Target, large ribosomal subunit protein bL25 from Paenibacillus: MSNSIVLNERSSQQSGSQIRELRTSGRIPATVYGKDIGSVSVMVEEKSFLATIKENPRAILMADIPTKGKKPVTIQHIQKDPITRKILHIDFHQLNMNVAMDTKVTIHFSGEPIGVYEGGVMQVELYEVDVRCMPDDLLSAFEVDITKIGIGEHLLVSDLEFHKGVEVLTDPTAVVIKVSPAIEAELEDESAVATPVVPEVDKPTA

Starting minibinder, 69 residues: GPPTPAERERAKQSIRLELLTSDGADRRELLMRNTNAHRRKMMRFIRNARARARRRPGVTLTIRITIKN

Predicted structure:
Amino acid sequence: MSNSIVLNERSSQQSGSQIRELRTSGRIPATVYGKDIGSVSVMVEEKSFLATIKENPRAILMADIPTKGKKPVTIQHIQKDPITRKILHIDFHQLNMNVAMDTKVTIHFSGEPIGVYEGGVMQVELYEVDVRCMPDDLLSAFEVDITKIGIGEHLLVSDLEFHKGVEVLTDPTAVVIKVSPAIEAELEDESAVATPVVPEVDKPTA
Amino acid sequence: GPPTPAERERAKQSIRLELLTSDGADRRELLMRNTNAHRRKMMRFIRNARARARRRPGVTLTIRITIKN
């Protein structure tokens, strides 16, 4: 059960020394922003927070705020000290479960294209897709089977089959993956540099 | 001439090239068979990417090459 987190309310008018003492006690100051709760100053146990986000830092978290109830949130920003790498502050954004949200979904490819086995070169053109969905339909990644893509073929955004609650915002004619013939890839490379830097890089050491 | 036995065995492997600059301006992922021709293309592609990154001050280039049987 890694999607739940306890956020205890704290005073919004704490001094710098009070906030530093909060951090030394193993807690991280945070703020939850939301339409129906406004801005709430909270704190979270550092160990609990790190354990919760370890597998999926972009996941929806159920924030248990004792005085406000349980609210779905996402991490909007993590402020870190650039020298010590300690987390200084966390911004949570409350999700409205009844309002669609715009987000990016990473594309994960399963398998290898048959065109690559036949001597072609696969190139990824698009690594993520912009979508609009309700928070309940949110996914962090989309798996696509690419095994059937042959030489000279491509996968378009329109070829991605998302489940019914997801509206794709990215241009449906945009190319996600293409498999090029070896001859086409050679021509693209030769236009960049007429000769390699001397000498060739794969000489043996003797 | 025809490929040697060692060349045929390497051609059963795949090479994945992942390339990214610190400014995000160059990002590439390629997958190809492990042939001499493809390795030469990959090396030229890396040289060209390195040259482009060198023209941009403060930019670093990260390259990852994975070979799978």
């Amino acid at each position: 059960m890694s999607n739940s987190i306890v956020l205890n309310e704290r005073s919004s008018q704490q001094s710098g020394s009070q906030i530093r003492e909060l951090r030394t006690s193993g807690r991280i100051p945070a703020t939850v922003y939301g339409k129906d709760i406004g801005s709430v100053s909270v704190m979270v146990e550092e160990k609990s927070f790190l354990a919760t986000i370890k597998e999926n830092p972009r996941a929806i978290l159920m924030a248990d705020i004792p005085t406000k109830g349980k609210k779905p949130v996402t991490i909007q920003h993590i402020q870190k000290d650039p020298i010590t790498r300690k987390i200084l502050h966390i911004d949570f954004h409350q999700l409205n479960m009844n309002v669609a949200m715009d987000t990016k979904v990473t594309i994960h490819f399963s398998g290898e294209p048959i065109g690559v086995y036949e001597g072609g070169v696969m190139q990824v053109e698009l690594y993520e897709v912009d979508v609009r969905c309700m928070p309940d339909d949110l996914l962090s990644a989309f798996e696509v089977d690419i095994t059937k893509i042959g030489i000279g073929e491509h996968l378009l955004v329109s070829d991605l089959e998302f489940h019914k609650g997801v509206e794709v915002l990215t241009d449906p004619t945009a190319v996600v993956i293409k498999v090029s013939p070896a001859i086409e890839a050679e021509l693209e490379d030769e236009s960049a540099v007429a000769t390699p830097v001397v000498p060739e890089v794969d000489k043996p050491t003797a | 001439g025809p490929p040697t036995p060692a060349e045929r065995e390497r051609a059963k492997q795949s090479i994945r090239l992942e390339l990214l600059t610190s400014d995000g301006a160059d990002r590439r992922e390629l997958l190809m068979r492990n042939t001499n021709a493809h390795r030469r293309k990959m090396m030229r592609f890396i040289r060209n990417a390195r040259a482009r990154a060198r023209r941009r001050p403060g930019v670093t280039l990260t390259i990852r090459i994975t070979i799978k049987n």

The site centres on a target strand running from Val121 to Val124. The binder's second strand pairs with it through backbone hydrogen bonds, Glu29 to Val124 and Leu31 to Met122, while nearby side chains reach the target's Glu112, Val116, Tyr117 and Tyr127. Throughout, residues numbered above 100 are the target's and the rest are the binder's. Every structure and every effect on binding here comes from computation, not from an experiment. Each design is compared with the parent, meaning the best design up to that point.

The first swap is Thr62→Glu, on the third strand, where the threonine has no lasting contact with the target. Once it is made, the predicted interaction stays about as it is in the parent. The pose shifts and Glu29 settles against Tyr127, but Glu62 also stays clear of the target, which probably explains the indifference. The swap is not kept.

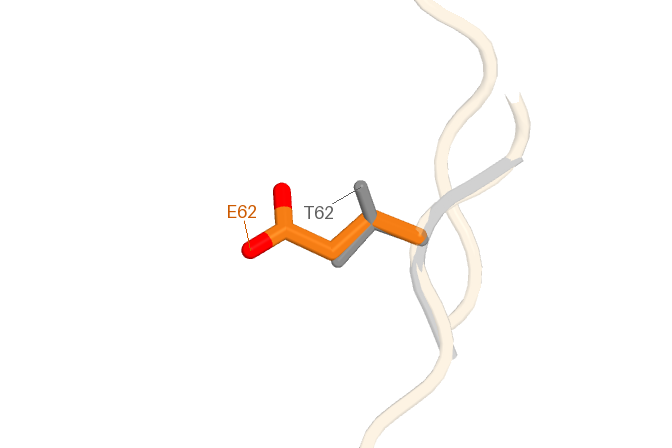
Thr62→Glu with the old binder laid onto the new pose, the old side chain gray and the new one orange; target residues, blue in other close-ups, are too distant to draw. Here and below, any dashes link polar atoms that lie close in one sampled model; the text counts only contacts that most of the models share.

Leu30→Tyr changes a second-strand residue that rests against Gln123. The change seems to help predicted binding a great deal, and this design becomes the parent. Tyr30 covers both Val121 and Gln123, and the binder repositions: Phe45 on its second helix meets Glu186 and Asp189 on a target helix, Glu29 leans on Tyr127, and His38 leaves Val121. Alternate residues of a strand point the same way, so the broad ring plausibly bridges neighbours that leucine cannot span.

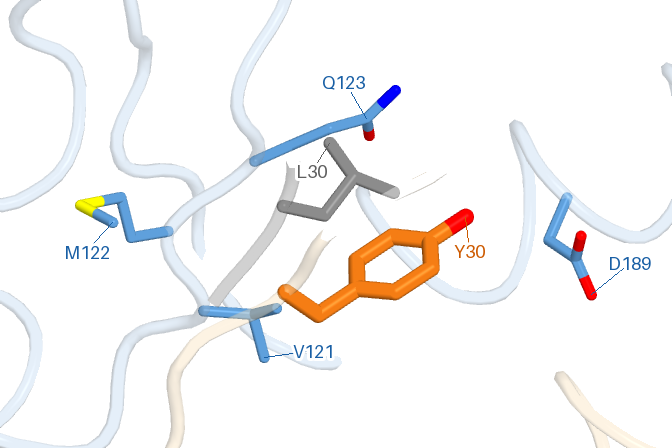
Leu30→Tyr beside the target's Val121, Met122, Gln123 and Asp189.

Arg27→Trp replaces a second-strand arginine that lies against Tyr127. What this does to modelled binding is weaken it severely, so Arg27 stays. No reliable pose emerges, leaving no new contacts to inspect. Possibly a rigid indole cannot fit where the flexible arginine lies.

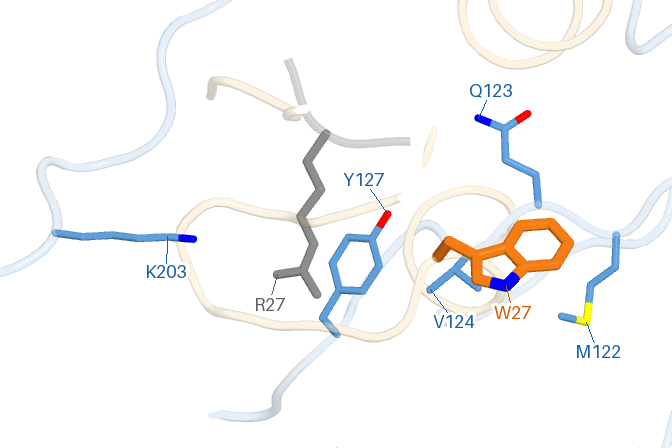
Arg27→Trp laid onto the parent's pose, with target residues including Gln123, Val124 and Tyr127.

Asp26→Met/Tyr30→Gln alters two second-strand positions: Asp26 has no steady partner, while Tyr30 covers Val121 and Gln123. With both swaps made, the predicted interaction is badly undermined, and neither is kept. The binder can no longer be placed with confidence. Losing the ring is the likelier cause, given how tyrosine compares with leucine, but a contribution from Met26 cannot be excluded.

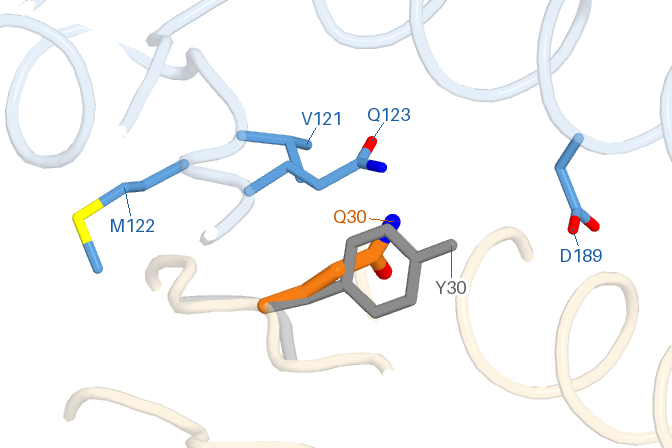
Tyr30→Gln laid onto the parent's pose, near the target's Val121, Met122, Gln123 and Asp189.

Gly24→Ala/Arg44→Ser changes a loop glycine with no regular target contact and a second-helix arginine that lies against Glu186 in a salt bridge. The pair seems to hurt greatly in the prediction and is dropped. There is no dependable pose to interpret. Serine would give up the charge pairing, and alanine might strain a loop that needs glycine's flexibility; either could be responsible.

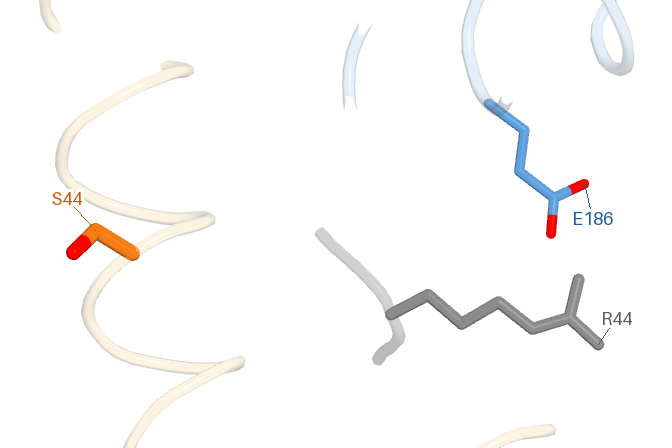
Arg44→Ser laid onto the parent's pose, next to the target's Glu186.

Glu29→Thr sits in the paired strand, where the glutamate touches Val124 and Tyr127 and makes backbone hydrogen bonds to them. Its computed effect is to strengthen binding, and this design becomes the parent. Thr29 retains those contacts and adds a hydrogen bond to Tyr127. That bond may account for the gain, along with the general preference of β-branched residues for strands.

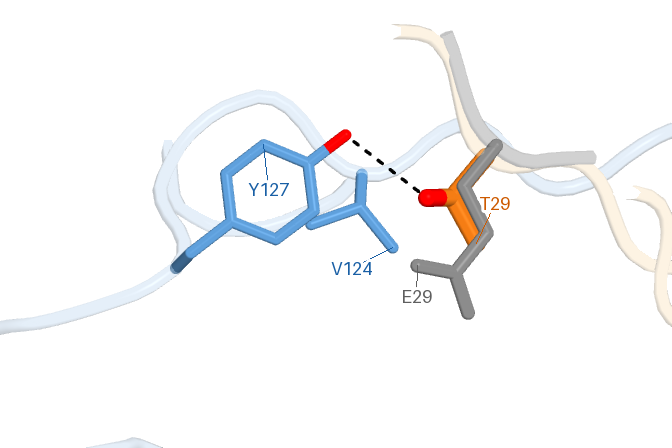
Glu29→Thr with the target's Val124 and Tyr127.

Ala25→Leu/Lys41→Leu replaces a loop alanine that has no steady contact and a second-helix lysine that touches Ala182 and forms a salt bridge with Glu186. Once both are in, the modelled interaction is strengthened, and the pair is carried forward. Leu25 stays off the target, while Leu41 nestles against Ala182 and Glu186. The lysine's salt bridge goes, as does one between Arg44 and Glu190. Nonpolar packing at 41 may outweigh those losses, though neither swap is tested alone.

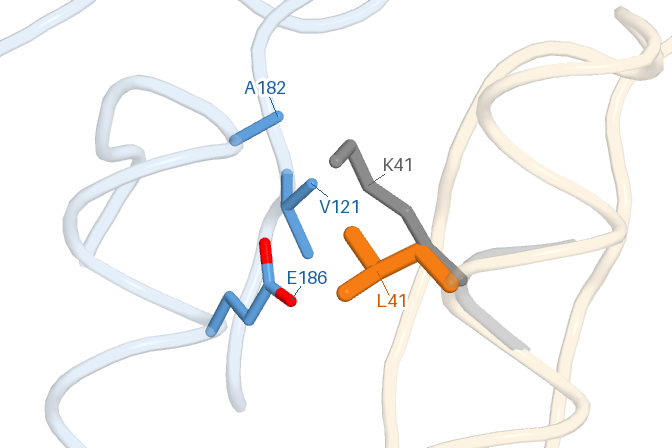
Lys41→Leu among the target's Val121, Ala182 and Glu186.

Ser14→Leu/Asn48→Arg involves the first strand and second helix. Ser14 hydrogen-bonds to Glu112; Asn48 does so to Asp189 and Glu190 and also touches Val193. The change seems to do little to predicted binding, so the parent stands. Leu14 contacts Glu112, Val116 and Tyr117, Arg48 forms salt bridges with Glu186 and Asp189, and Lys68 pairs with Glu112. These gains perhaps just offset the lost hydrogen bonds, including Arg55's to the Val193 backbone.

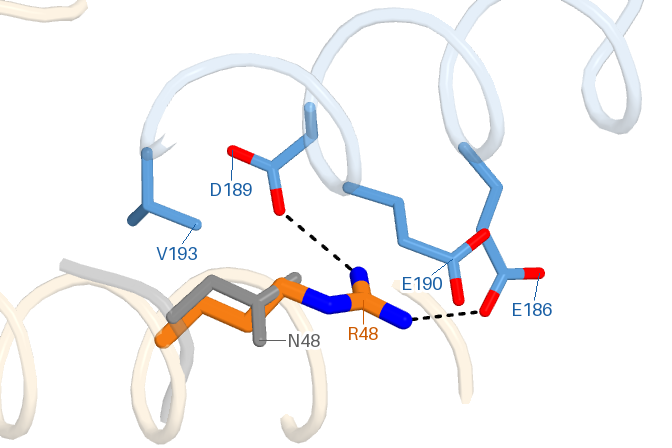
Asn48→Arg with the target's Glu186, Asp189, Glu190 and Val193.

Asn48→Ser shortens that same neighbour of Asp189, Glu190 and Val193. What it does to expected binding is leave it much as is, and it is not adopted. Ser48 keeps only a hydrogen bond to Asp189, while Arg44 regains its bridge to Glu190 and Arg28 loses one to Asp189. The asparagine's extra reach appears dispensable.

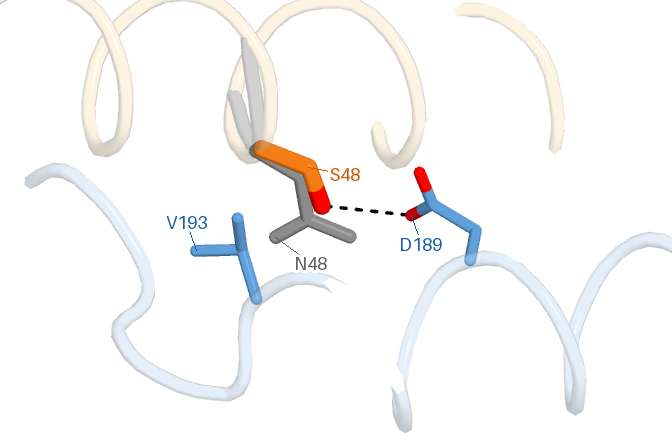
Asn48→Ser with the old binder laid onto the new pose, near the target's Asp189 and Val193.

Arg55→Ala removes the second-helix side chain that hydrogen-bonds to the backbone of Val193. With this swap made, the computed interaction is essentially preserved, and the parent is unchanged. Ala55 has no stable target contact, which suggests that this outlying bond is worth little, as is common when water can take a partner's place.

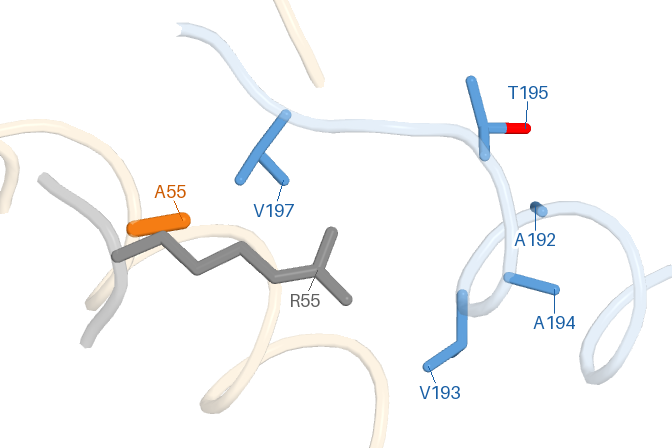
Arg55→Ala beside the target's Ala192, Val193, Ala194, Thr195 and Val197.

Arg28→Leu replaces the second-strand arginine that forms a salt bridge with Asp189. The change seems to hurt modelled binding badly and is discarded. No trustworthy complex is predicted. Leucine cannot pair with aspartate, so a link between the binder's strand and the target's helix is presumably lost. However, the Ser48 design loses that bridge without apparent cost, so the bridge alone is an incomplete explanation.

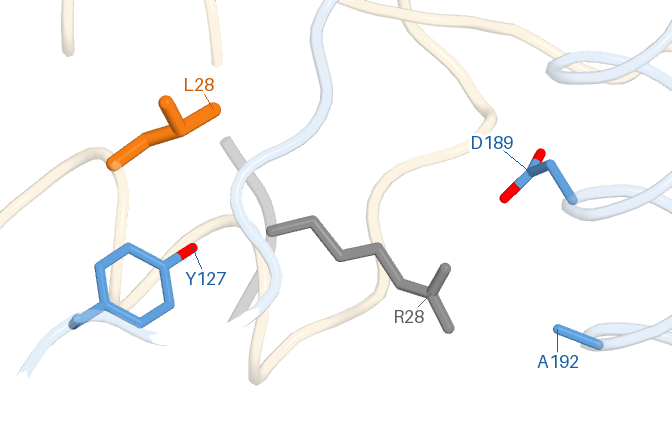
Arg28→Leu laid onto the parent's pose, with the target's Tyr127, Asp189 and Ala192.

Asn48→Arg now comes alone, again replacing the contacts with Asp189, Glu190 and Val193. It leaves predicted binding about where it is, and Asn48 stays. Arg48 forms salt bridges with Glu186, Asp189 and Glu190, and Phe45 gains contact with Glu186, while Arg55 lets go of Val193. Exposed charge pairs may barely repay the cost of shedding water and immobilising a long side chain.

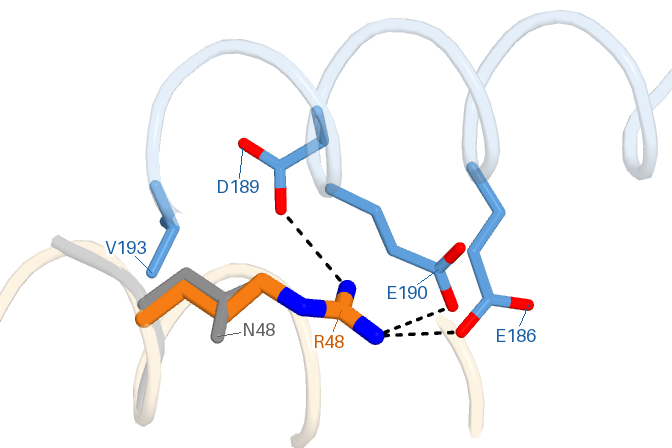
Asn48→Arg as a single swap, with the target's Glu186, Asp189, Glu190 and Val193.

Leu41→Glu/Arg44→Trp alters adjacent turns of the second helix, where Leu41 touches Ala182 and Glu186 and Arg44 pairs with Glu186. Once these swaps are made, the predicted interaction is severely undermined, and both are dropped. The pose moves, with both new residues against Ile183 and Glu41 hydrogen-bonding to its backbone. Arg28 loses Asp189, and Phe45 loses Ala185 and Asp189. Adding a negative charge while removing a positive one likely suits this acidic helix poorly, but the blame cannot be divided.

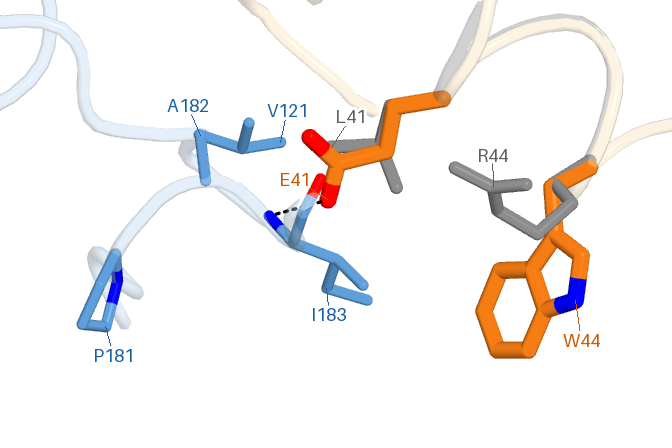
Leu41→Glu/Arg44→Trp with the old binder laid onto the new pose, near the target's Val121, Pro181, Ala182 and Ile183.

Thr29→Val/Arg33→Val changes the paired strand, where Thr29 engages Val124 and Tyr127, and Arg33 bridges to Glu112 and lies against Tyr117. The combination seems to hurt computed binding and is not kept. Val29 preserves the pairing with Val124 and the packing, but not the hydrogen bonds to Tyr127. Val33 touches Val116 and Tyr117 without the salt bridge. Since packing survives, the missing polar interactions at one or both positions are the probable cause.

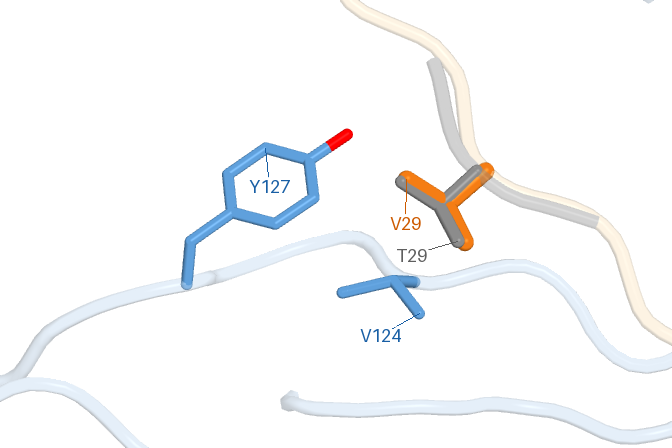
Thr29→Val with the target's Val124 and Tyr127.

Arg28→Val puts a short, strand-favouring residue in place of Asp189's salt-bridge partner. What it does to predicted binding is weaken it sharply, so Arg28 remains. As with leucine, no convincing pose is found. Strand preference apparently cannot substitute for arginine's length and charge.

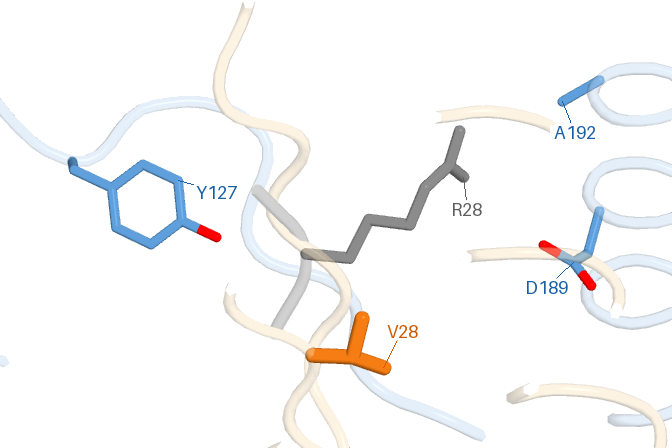
Arg28→Val laid onto the parent's pose, with the target's Tyr127, Asp189 and Ala192.

The best design overall carries Ala25→Leu/Glu29→Thr/Leu30→Tyr/Lys41→Leu. Its interface is modelled with confidence, and it is predicted to bind far better than the starting design.

Its sequence: GPPTPAERERAKQSIRLELLTSDGLDRRTYLMRNTNAHRRLMMRFIRNARARARRRPGVTLTIRITIKN

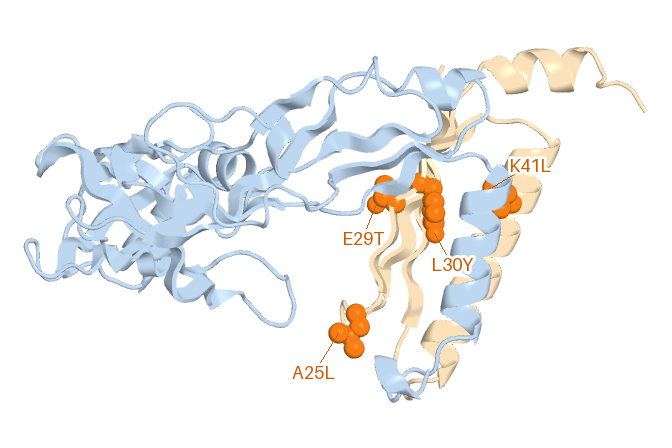
The whole final complex, with the target pale blue, the binder pale orange and the side chains that differ from the start as orange spheres.

For this target, the predictions favour a binder that pairs with the Val121–Val124 strand and lays a helix against the acidic stretch around Glu186, Asp189 and Glu190. On the binder's strand, that means backbone pairing at 29 and 31, threonine at 29 to hydrogen-bond with Tyr127, and a tyrosine ring at 30 over Val121 and Gln123. Arginine is preferred at 27 and 28. Evidence from combined swaps, which is less certain, also supports arginine at 33 and 44 and leucine at 41, the last tested together with Leu25.

Positions 48, 55 and 62, and probably 14, tolerate the swaps tried, and extra salt bridges at 48 bring no clear predicted gain. The predictions argue against tryptophan at 27 and aliphatic residues at 28. More tentatively, they disfavour removing the ring at 30, trading the polar groups at 29 and 33 for valine, and making the binder's helix more negative where it faces the target's acidic residues.